# Editing a minibinder against XisI

The target is the XisI protein from an Armatimonadota bacterium.

Target sequence: MRLRLQILERVLCECARFYADPQKYQTVTVFDREGGHYLLLEQGWDGFKRIRRTWVHVDLLEDKFWIQQDETQDGIAVELMAAGVPKERIVLAFQHPSRRQYGEFAAA

Starting binder sequence: MDELVALFEEFLRENAGEYLSEELIERFVGFFRREIKRAEERGEPLDFEKLAPKLKRHYENIALSRGPEPPPRMESLFRRVMVQAAGAYRRLA

Computed backbone of the complex, before any changes:
């Protein structure tokens, strides 16, 4: 079912538009649909300062969203739930496994 | 609202600056600027009671995304920043 793929890509494209700062950098999405790797990154220059950062990294592994990195202000897990993804399909992979047990999302 | 953002940056540096890199300060100033824009687009006042825990969560997600160690606890510092920002907001309104 491609619904989860469409949701994740839509959420990341919306984030790209929300965080855009075209005076300083380009916001880029990278969708490796075959491998299940989805990124949101920024690249550019702020004056003479090089900007090159990944903001979001989500792996779509089997039936779950593994959030490996989340530097968005609202939280990708929150955006996914708002788009209809149940919390049992979301893993905060940037948290140590021992801490995931106490959260509202899947441990694995 | 440039004036409010500048005061927010000042409050952030005064209360939490020794714990935050310049990059994170810039990120959190961006956070505040975006929340102002969001409130303006909705025609609603800023809700500083909600902004403090939201900034805390934002910081924690960044820190955990970048490293394996638990981040420092910043809740009281961010709350203090938001109290100061709320005061400035009322004076500038």
């Amino acid at each position: 079912m491609r619904l989860r793929l469409q949701i994740l890509e839509r959420v990341l494209c919306e984030c790209a538009r929300f965080y855009a700062d075209p005076q300083k950098y380009q916001t880029v999405t990278v969708f490796d649909r075959e491998g299940g790797h989805y990124l949101l990154l920024e690249q550019g220059w702020d004056g003479f300062k090089r900007i090159r950062r990944t903001w979001v990294h989500v792996d779509l592994l089997e039936d779950k969203f593994w959030i490996q990195q989340d530097e968005t202000q609202d939280g990708i897990a929150v955006e996914l739930m708002a788009a209809g993804v149940p919390k049992e399909r979301i893993v905060l992979a940037f948290q140590h496994p021992s801490r995931r047990q106490y959260g509202e999302f899947a441990a694995a | 609202m440039d004036e409010l953002v500048a005061l927010f940056e000042e409050f952030l540096r005064e209360n939490a600056g020794e714990y935050l890199s310049e990059e994170l300060i810039e990120r959190f100033v961006g956070f505040f600027r975006r929340e102002i824009k969001r409130a303006e687009e909705r025609g609603e006042p800023l809700d500083f009671e909600k902004l403090a825990p939201k900034l805390k969560r934002h910081y924690e997600n960044i820190a955990l995304s970048r490293g394996p160690e638990p981040p420092p606890r910043m809740e009281s510092l961010f709350r203090r920043v938001m109290v100061q920002a709320a005061g400035a907001y009322r004076r500038l309104a």

Every structure and outcome here is a computed prediction, with nothing measured in a lab.

## Glu23Arg + Leu64Gln

Is the binder worse after Glu23Arg + Leu64Gln than at the start?

Yes, it is predicted to bind far worse. Glu23 in helix 2 forms a salt bridge with target Arg53, and Leu64 in helix 3 rests against target Phe94. The variant cannot be placed reliably, perhaps because arginine faces another positive charge and polar glutamine suits an aromatic ring less well. The starting design remains the running best.

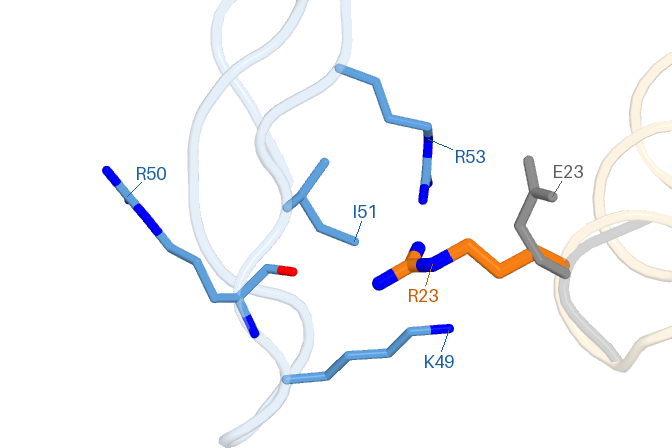
Glu23Arg is overlaid on the earlier pose, with the old side chain gray, the new one orange, and target residues, including Arg50 and Arg53, blue. Here and below, any dashes link polar atoms that lie close in one sampled model; the text follows the consensus of the predictions, so the two can differ.

## Arg27Glu + Arg66Leu

Would Arg27Glu + Arg66Leu make the binder better?

Probably not; the prediction is far worse. Arg27 in helix 2 and Arg66 in helix 3 both pair with target Glu71, and Arg27 also lies against target Trp55. No dependable binding arrangement emerges. Reversing one charge and removing the other plausibly leaves that acid without a partner.

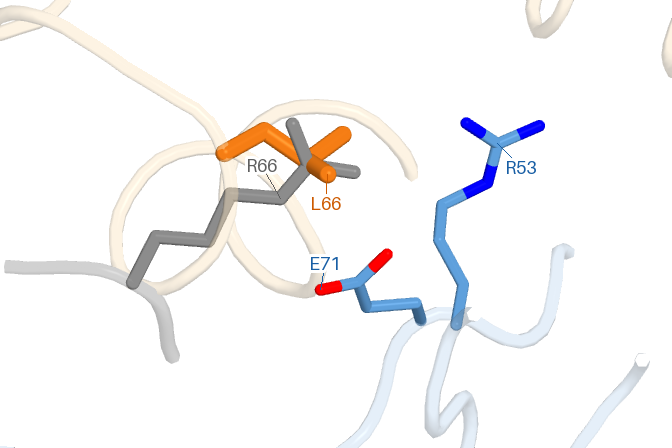
Arg66Leu is overlaid on the earlier pose beside target Arg53 and Glu71.

## Arg34Asn + Arg66Ile

Is binding lost with Arg34Asn + Arg66Ile?

Yes, predicted binding declines sharply, and the binder's placement becomes uncertain. Arg34 in helix 2 lies along target Phe18, Tyr19 and Gln73, which a short asparagine may struggle to cover. Isoleucine at 66 cannot supply the salt bridge to target Glu71. Either edit could be responsible.

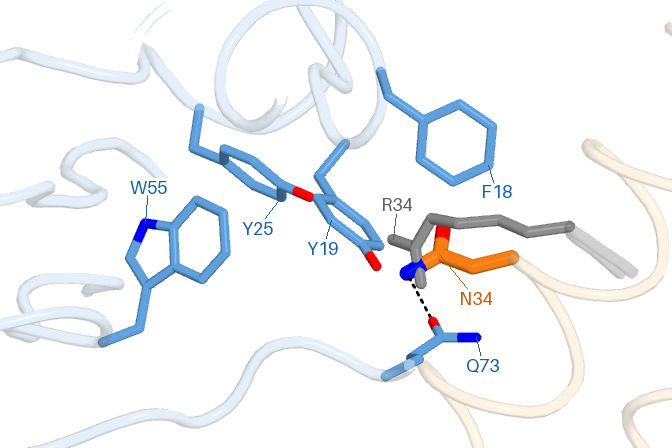
Arg34Asn appears with target Phe18, Tyr19 and Gln73.

## Met82Phe + Gln84Arg

Does Met82Phe + Gln84Arg leave the binder worse than the running best?

No, it is predicted to bind better. Both positions sit in helix 4 and make no lasting contact with the target before or after, so contacts do not explain the gain. Both edits are carried forward.

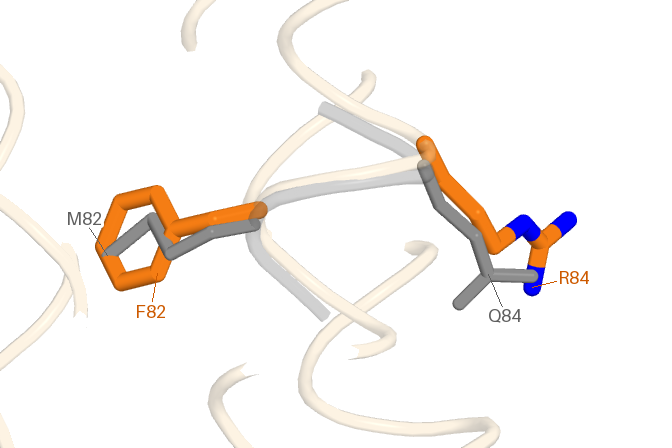
Met82Phe + Gln84Arg is shown, with no target residue close enough to draw.

## Glu23Trp + Phe31His

Would Glu23Trp + Phe31His improve the binder?

Probably not; modelled binding is far worse. Tryptophan still touches target Arg53 but cannot form the salt bridge, while histidine at 31, in helix 2, keeps the contact with target Gln73. Binder Arg27 also loses its hold on target Trp55 and Glu71, and Glu35 its hydrogen bond to target Gln73, suggesting a disturbance along the helix.

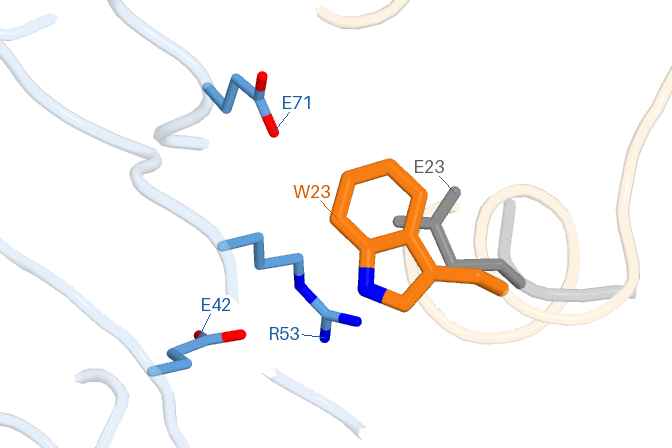
Glu23Trp appears with target Glu42, Arg53 and Glu71.

## Phe31Trp + Lys54Arg

Does Phe31Trp + Lys54Arg cost any binding?

Yes, predicted binding declines. Tryptophan meets target Gln73, as phenylalanine does. In helix 3, arginine keeps Lys54's salt bridge to target Asp74 but loses its close packing there. Both edits preserve the general chemistry, so the trouble may be the fit of a larger side chain.

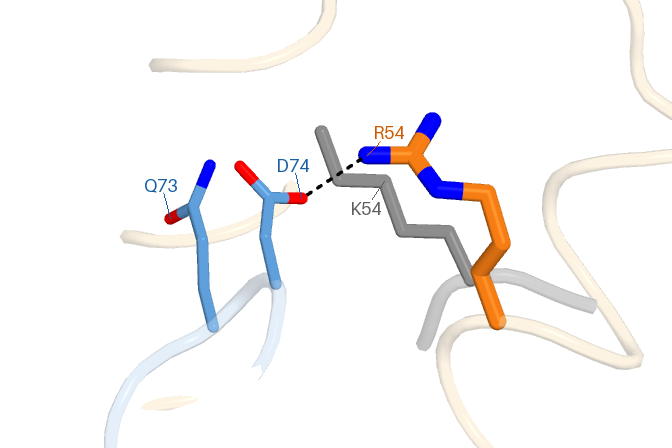
Lys54Arg appears with target Gln73 and Asp74.

## Phe31Tyr + Leu64Phe

Is the binder worse after Phe31Tyr + Leu64Phe?

No, it is expected to bind about the same. Tyrosine keeps the contact with target Gln73, and phenylalanine at 64 stays against target Phe94 while also reaching target Arg99. These similar side chains seem tolerated, but the running best is unchanged.

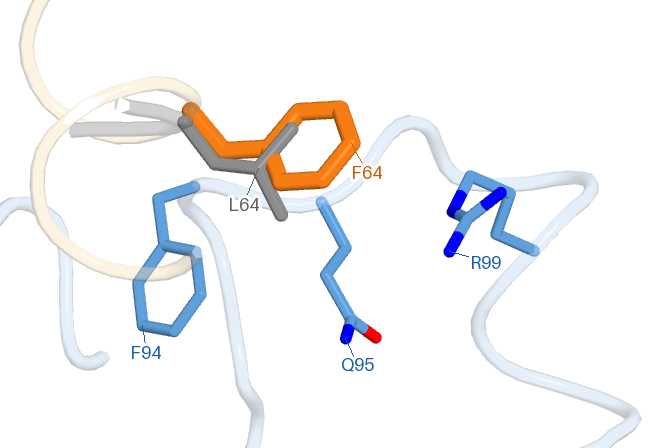
Leu64Phe appears with target Phe94, Gln95 and Arg99.

## Asn61Gln + Leu64Asp

Would Asn61Gln + Leu64Asp make a better binder?

Probably not; it looks far worse in the prediction, with no settled position on the target. Both original helix 3 residues lean on target Phe94. Aspartate is a likely culprit, since burying a charge against a nonpolar ring is costly, though this step does not isolate it.

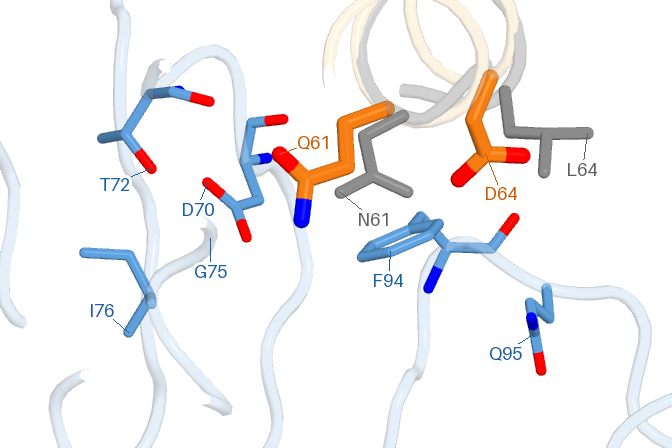
Asn61Gln + Leu64Asp is overlaid on the earlier pose near target Asp70, Phe94 and Gln95.

## Arg38Ile + Arg66His

Is binding lost with Arg38Ile + Arg66His?

Yes, computed binding falls steeply, and no reliable complex emerges. Arg38 in helix 2 touches target Phe18 and pairs with target Asp74, while Arg66 pairs with target Glu71. Nonpolar isoleucine and mostly neutral histidine probably forfeit both salt bridges.

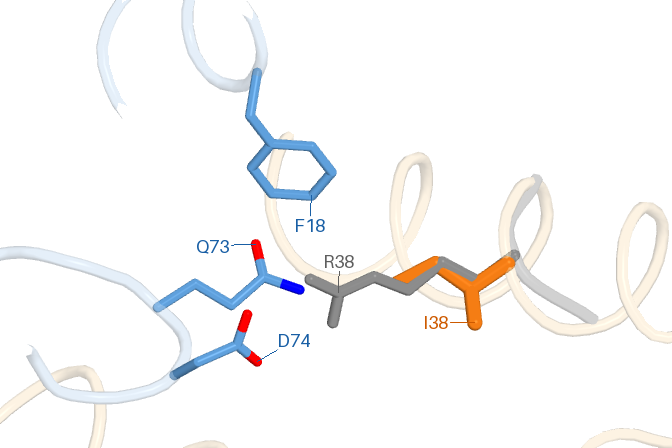
Arg38Ile is overlaid on the earlier pose beside target Phe18, Gln73 and Asp74.

## Arg27Gln + Arg38Ser

Is the binder worse than the running best after Arg27Gln + Arg38Ser?

Yes, it is predicted to bind far worse. Arg27 bridges to target Glu42 and Glu71 and lies against target Trp55, whereas glutamine only grazes target Arg53 and Glu71. Serine at 38 loses target Phe18 and Asp74 altogether. Lost charge pairing or packing at either position could explain the drop.

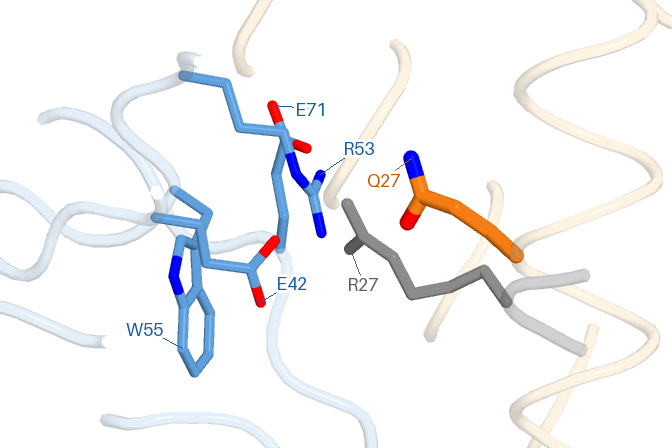
Arg27Gln appears with target Glu42, Arg53, Trp55 and Glu71.

## Glu60Thr + Pro68Glu

Would Glu60Thr + Pro68Glu make the binder better?

Probably, yes; predicted binding improves. Position 60 in helix 3 and position 68 in the following loop have no consistent target contact in either design, so the cause is unclear. Both edits join the running best.

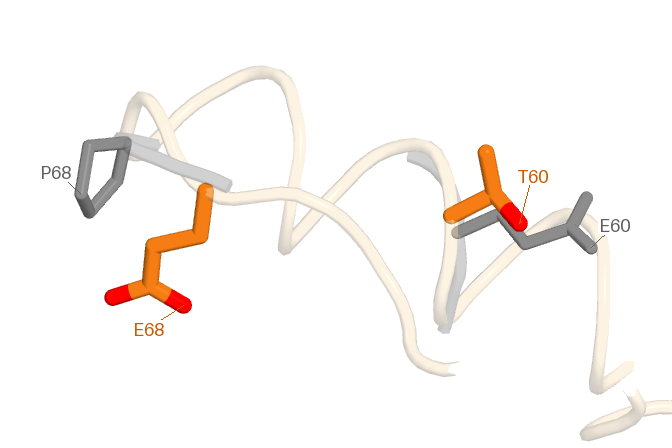
Glu60Thr + Pro68Glu is shown, with no target residue near enough to include.

## Ile36Leu + Pro45Arg

Does binding suffer with Ile36Leu + Pro45Arg?

No, it is predicted to be preserved. Neither position 36 in helix 2 nor loop position 45 engages the target steadily, before or after. Binder Arg27 loses a hydrogen bond to the backbone of target Glu71 at no apparent cost. The edits are not kept.

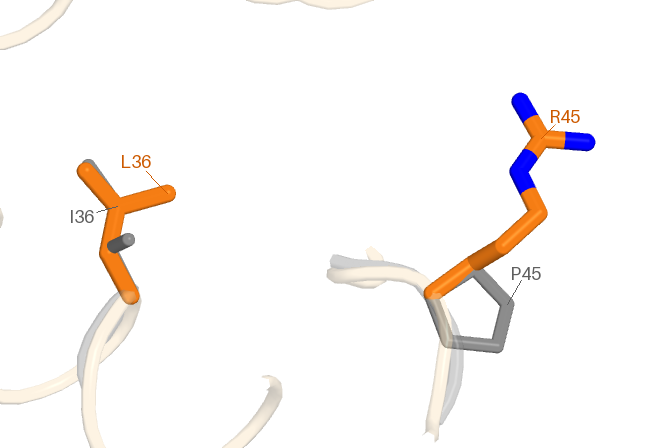
Ile36Leu + Pro45Arg is shown, with no target residue in drawing range.

## Phe32Tyr + Ala63Lys

Is this a worse binder after Phe32Tyr + Ala63Lys?

No, it is predicted to bind better. The positions lie in helices 2 and 3, yet neither the old nor the new side chains keep contact with the target. An effect on the binder's own fold is possible but unproven. Both edits are carried forward.

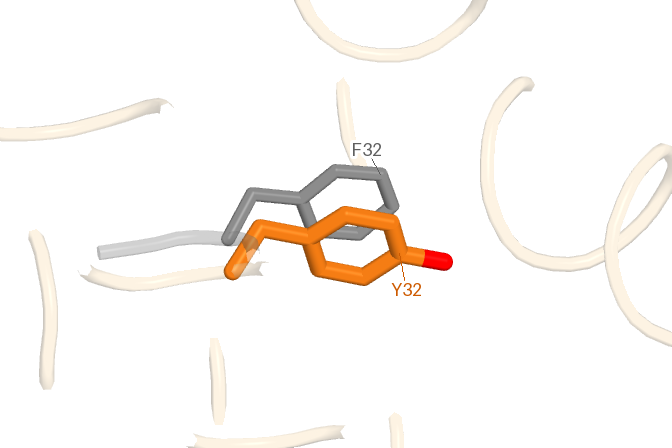
Phe32Tyr is shown, with no target residue close enough to draw.

## Arg38Tyr + Arg57Lys

Would Arg38Tyr + Arg57Lys help?

Probably not; modelled binding is worse. Tyrosine stays against target Phe18 but trades the salt bridge to target Asp74 for a hydrogen bond, and binder Lys54 stops packing against that acid. Position 57 in helix 3 merely shifts from brushing target Asp74 to brushing target Val78. This suggests that the charge at 38 matters.

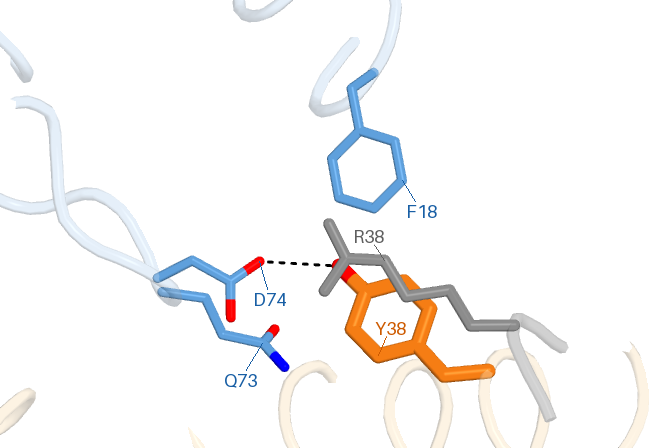
Arg38Tyr appears with target Phe18, Gln73 and Asp74.

## Phe31Ser + Ile62Arg

Is binding lost with Phe31Ser + Ile62Arg?

Yes, predicted binding drops greatly, leaving the binder's position uncertain. Phe31 rests on target Gln73, and Ile62 in helix 3 on target Glu71. Serine may leave a gap, and arginine may fit poorly despite a charge that complements the acid.

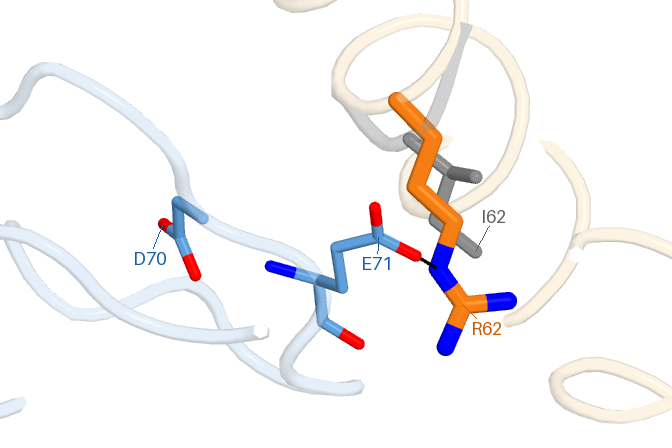
Ile62Arg appears with target Asp70 and Glu71.

## Glu18Ala + Arg27Leu

Does Glu18Ala + Arg27Leu make the binder worse than the running best?

No, it is expected to bind about the same. Position 18 in helix 1 has no regular target contact either way. Leucine gives up Arg27's contacts with target Trp55 and Glu71 and only skims target Arg53. Arg27 thus looks dispensable, which points toward the edits at 66 and 38 in the earlier steps that changed it. The running best stands.

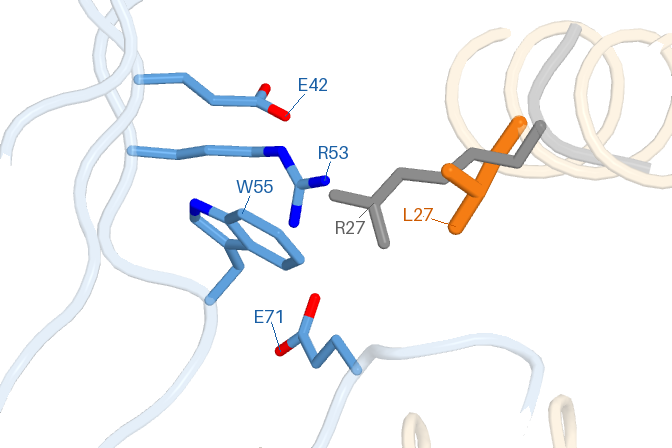
Arg27Leu appears with target Glu42, Arg53, Trp55 and Glu71.

## Glu35Asp + Glu69Tyr

Would the binder be better with Glu35Asp + Glu69Tyr?

Probably not; the prediction is worse. The shorter aspartate in helix 2 loses Glu35's hydrogen bond to target Gln73. In the loop, tyrosine loses Glu69's salt bridge to target Arg99 and just grazes target His96. Packing around target Phe18 and Tyr19 also shifts, so several changes may contribute.

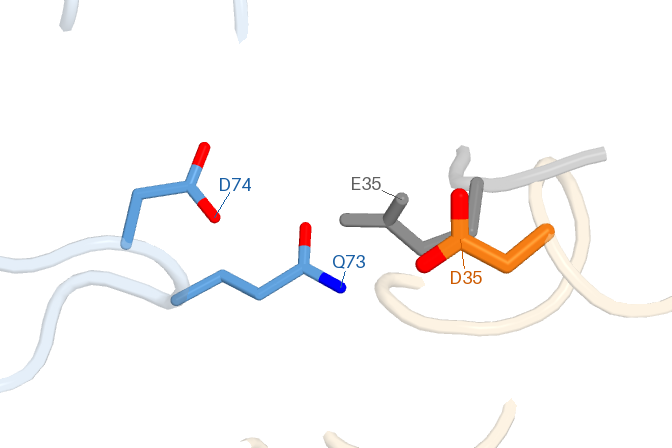
Glu35Asp appears with target Gln73 and Asp74.

## Ile62Asn + Arg66Trp

Does Ile62Asn + Arg66Trp cost binding?

Yes, computed binding declines sharply, with no trustworthy arrangement of the complex. Both original residues meet target Glu71, Ile62 through packing and Arg66 through a salt bridge. A polar asparagine and a bulky, neutral tryptophan probably replace neither role.

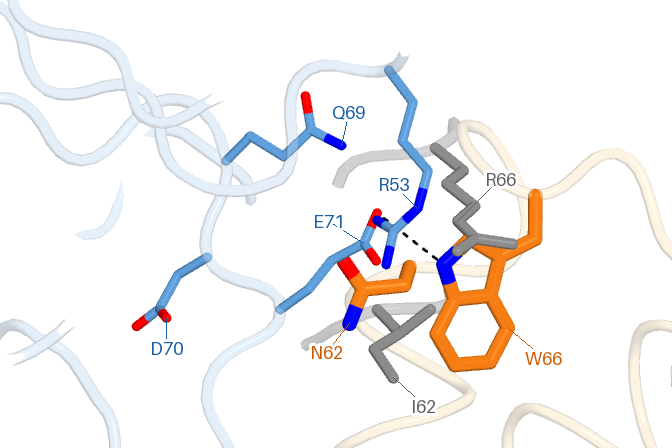
Ile62Asn + Arg66Trp appears with target Arg53, Gln69, Asp70 and Glu71.

## Arg27His + Arg34Val

Is the binder worse after Arg27His + Arg34Val?

No, predicted binding is about the same. Histidine retains only a faint contact with target Arg53, and binder Glu23 loses its salt bridge there. Valine still packs against target Phe18 and Gln73, but loses target Tyr19 and the hydrogen bond to target Gln73. Packing may therefore be enough at 34. The edits are not kept.

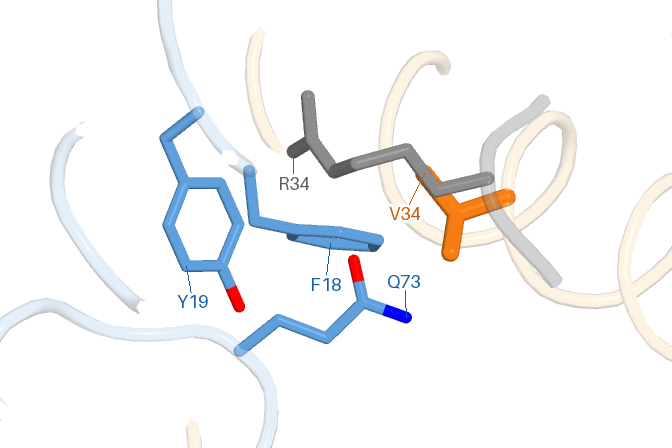
Arg34Val appears with target Phe18, Tyr19 and Gln73.

## The overall best design

The best design carries Met82Phe + Gln84Arg, Glu60Thr + Pro68Glu and Phe32Tyr + Ala63Lys. It is predicted to bind far better than the start, with a confidently modelled interface.

Final binder sequence: MDELVALFEEFLRENAGEYLSEELIERFVGFYRREIKRAEERGEPLDFEKLAPKLKRHYTNIKLSRGEEPPPRMESLFRRVFVRAAGAYRRLA

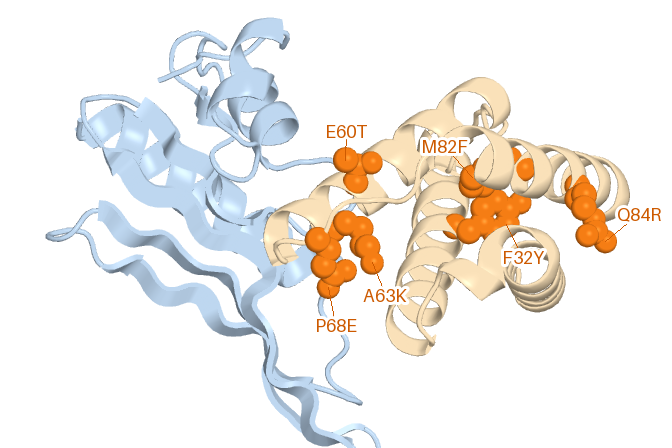
The whole final complex shows the target in pale blue, the binder in pale orange, and the side chains that differ from the start as orange spheres.

## What does this target want from a binder?

The predictions favor an interface carried by helices 2 and 3, with positive side chains facing the target's acids: Arg66 at target Glu71, and Arg38 and Lys54 at target Asp74. Every step replacing one of these fares worse, though always alongside a second edit. They also favor keeping glutamates at 23, 35 and 69, facing target Arg53, Gln73 and Arg99 respectively.

For packing, they favor phenylalanine or tyrosine at 31, isoleucine at 62, and leucine or phenylalanine at 64 against target Phe94. Binder His58 and Ser65 hydrogen-bond to the target's backbone but are untested. Position 27 accepts leucine or histidine, and 34 accepts valine, so a residue rich in contacts is not necessarily essential.

The predictions argue against neutralizing Arg38 or Arg66, putting polar side chains at 62 or 64, and shrinking Phe31 to serine. They favor preserving the contact face and exploring positions that make no steady contact with the target, where all the gains here arise.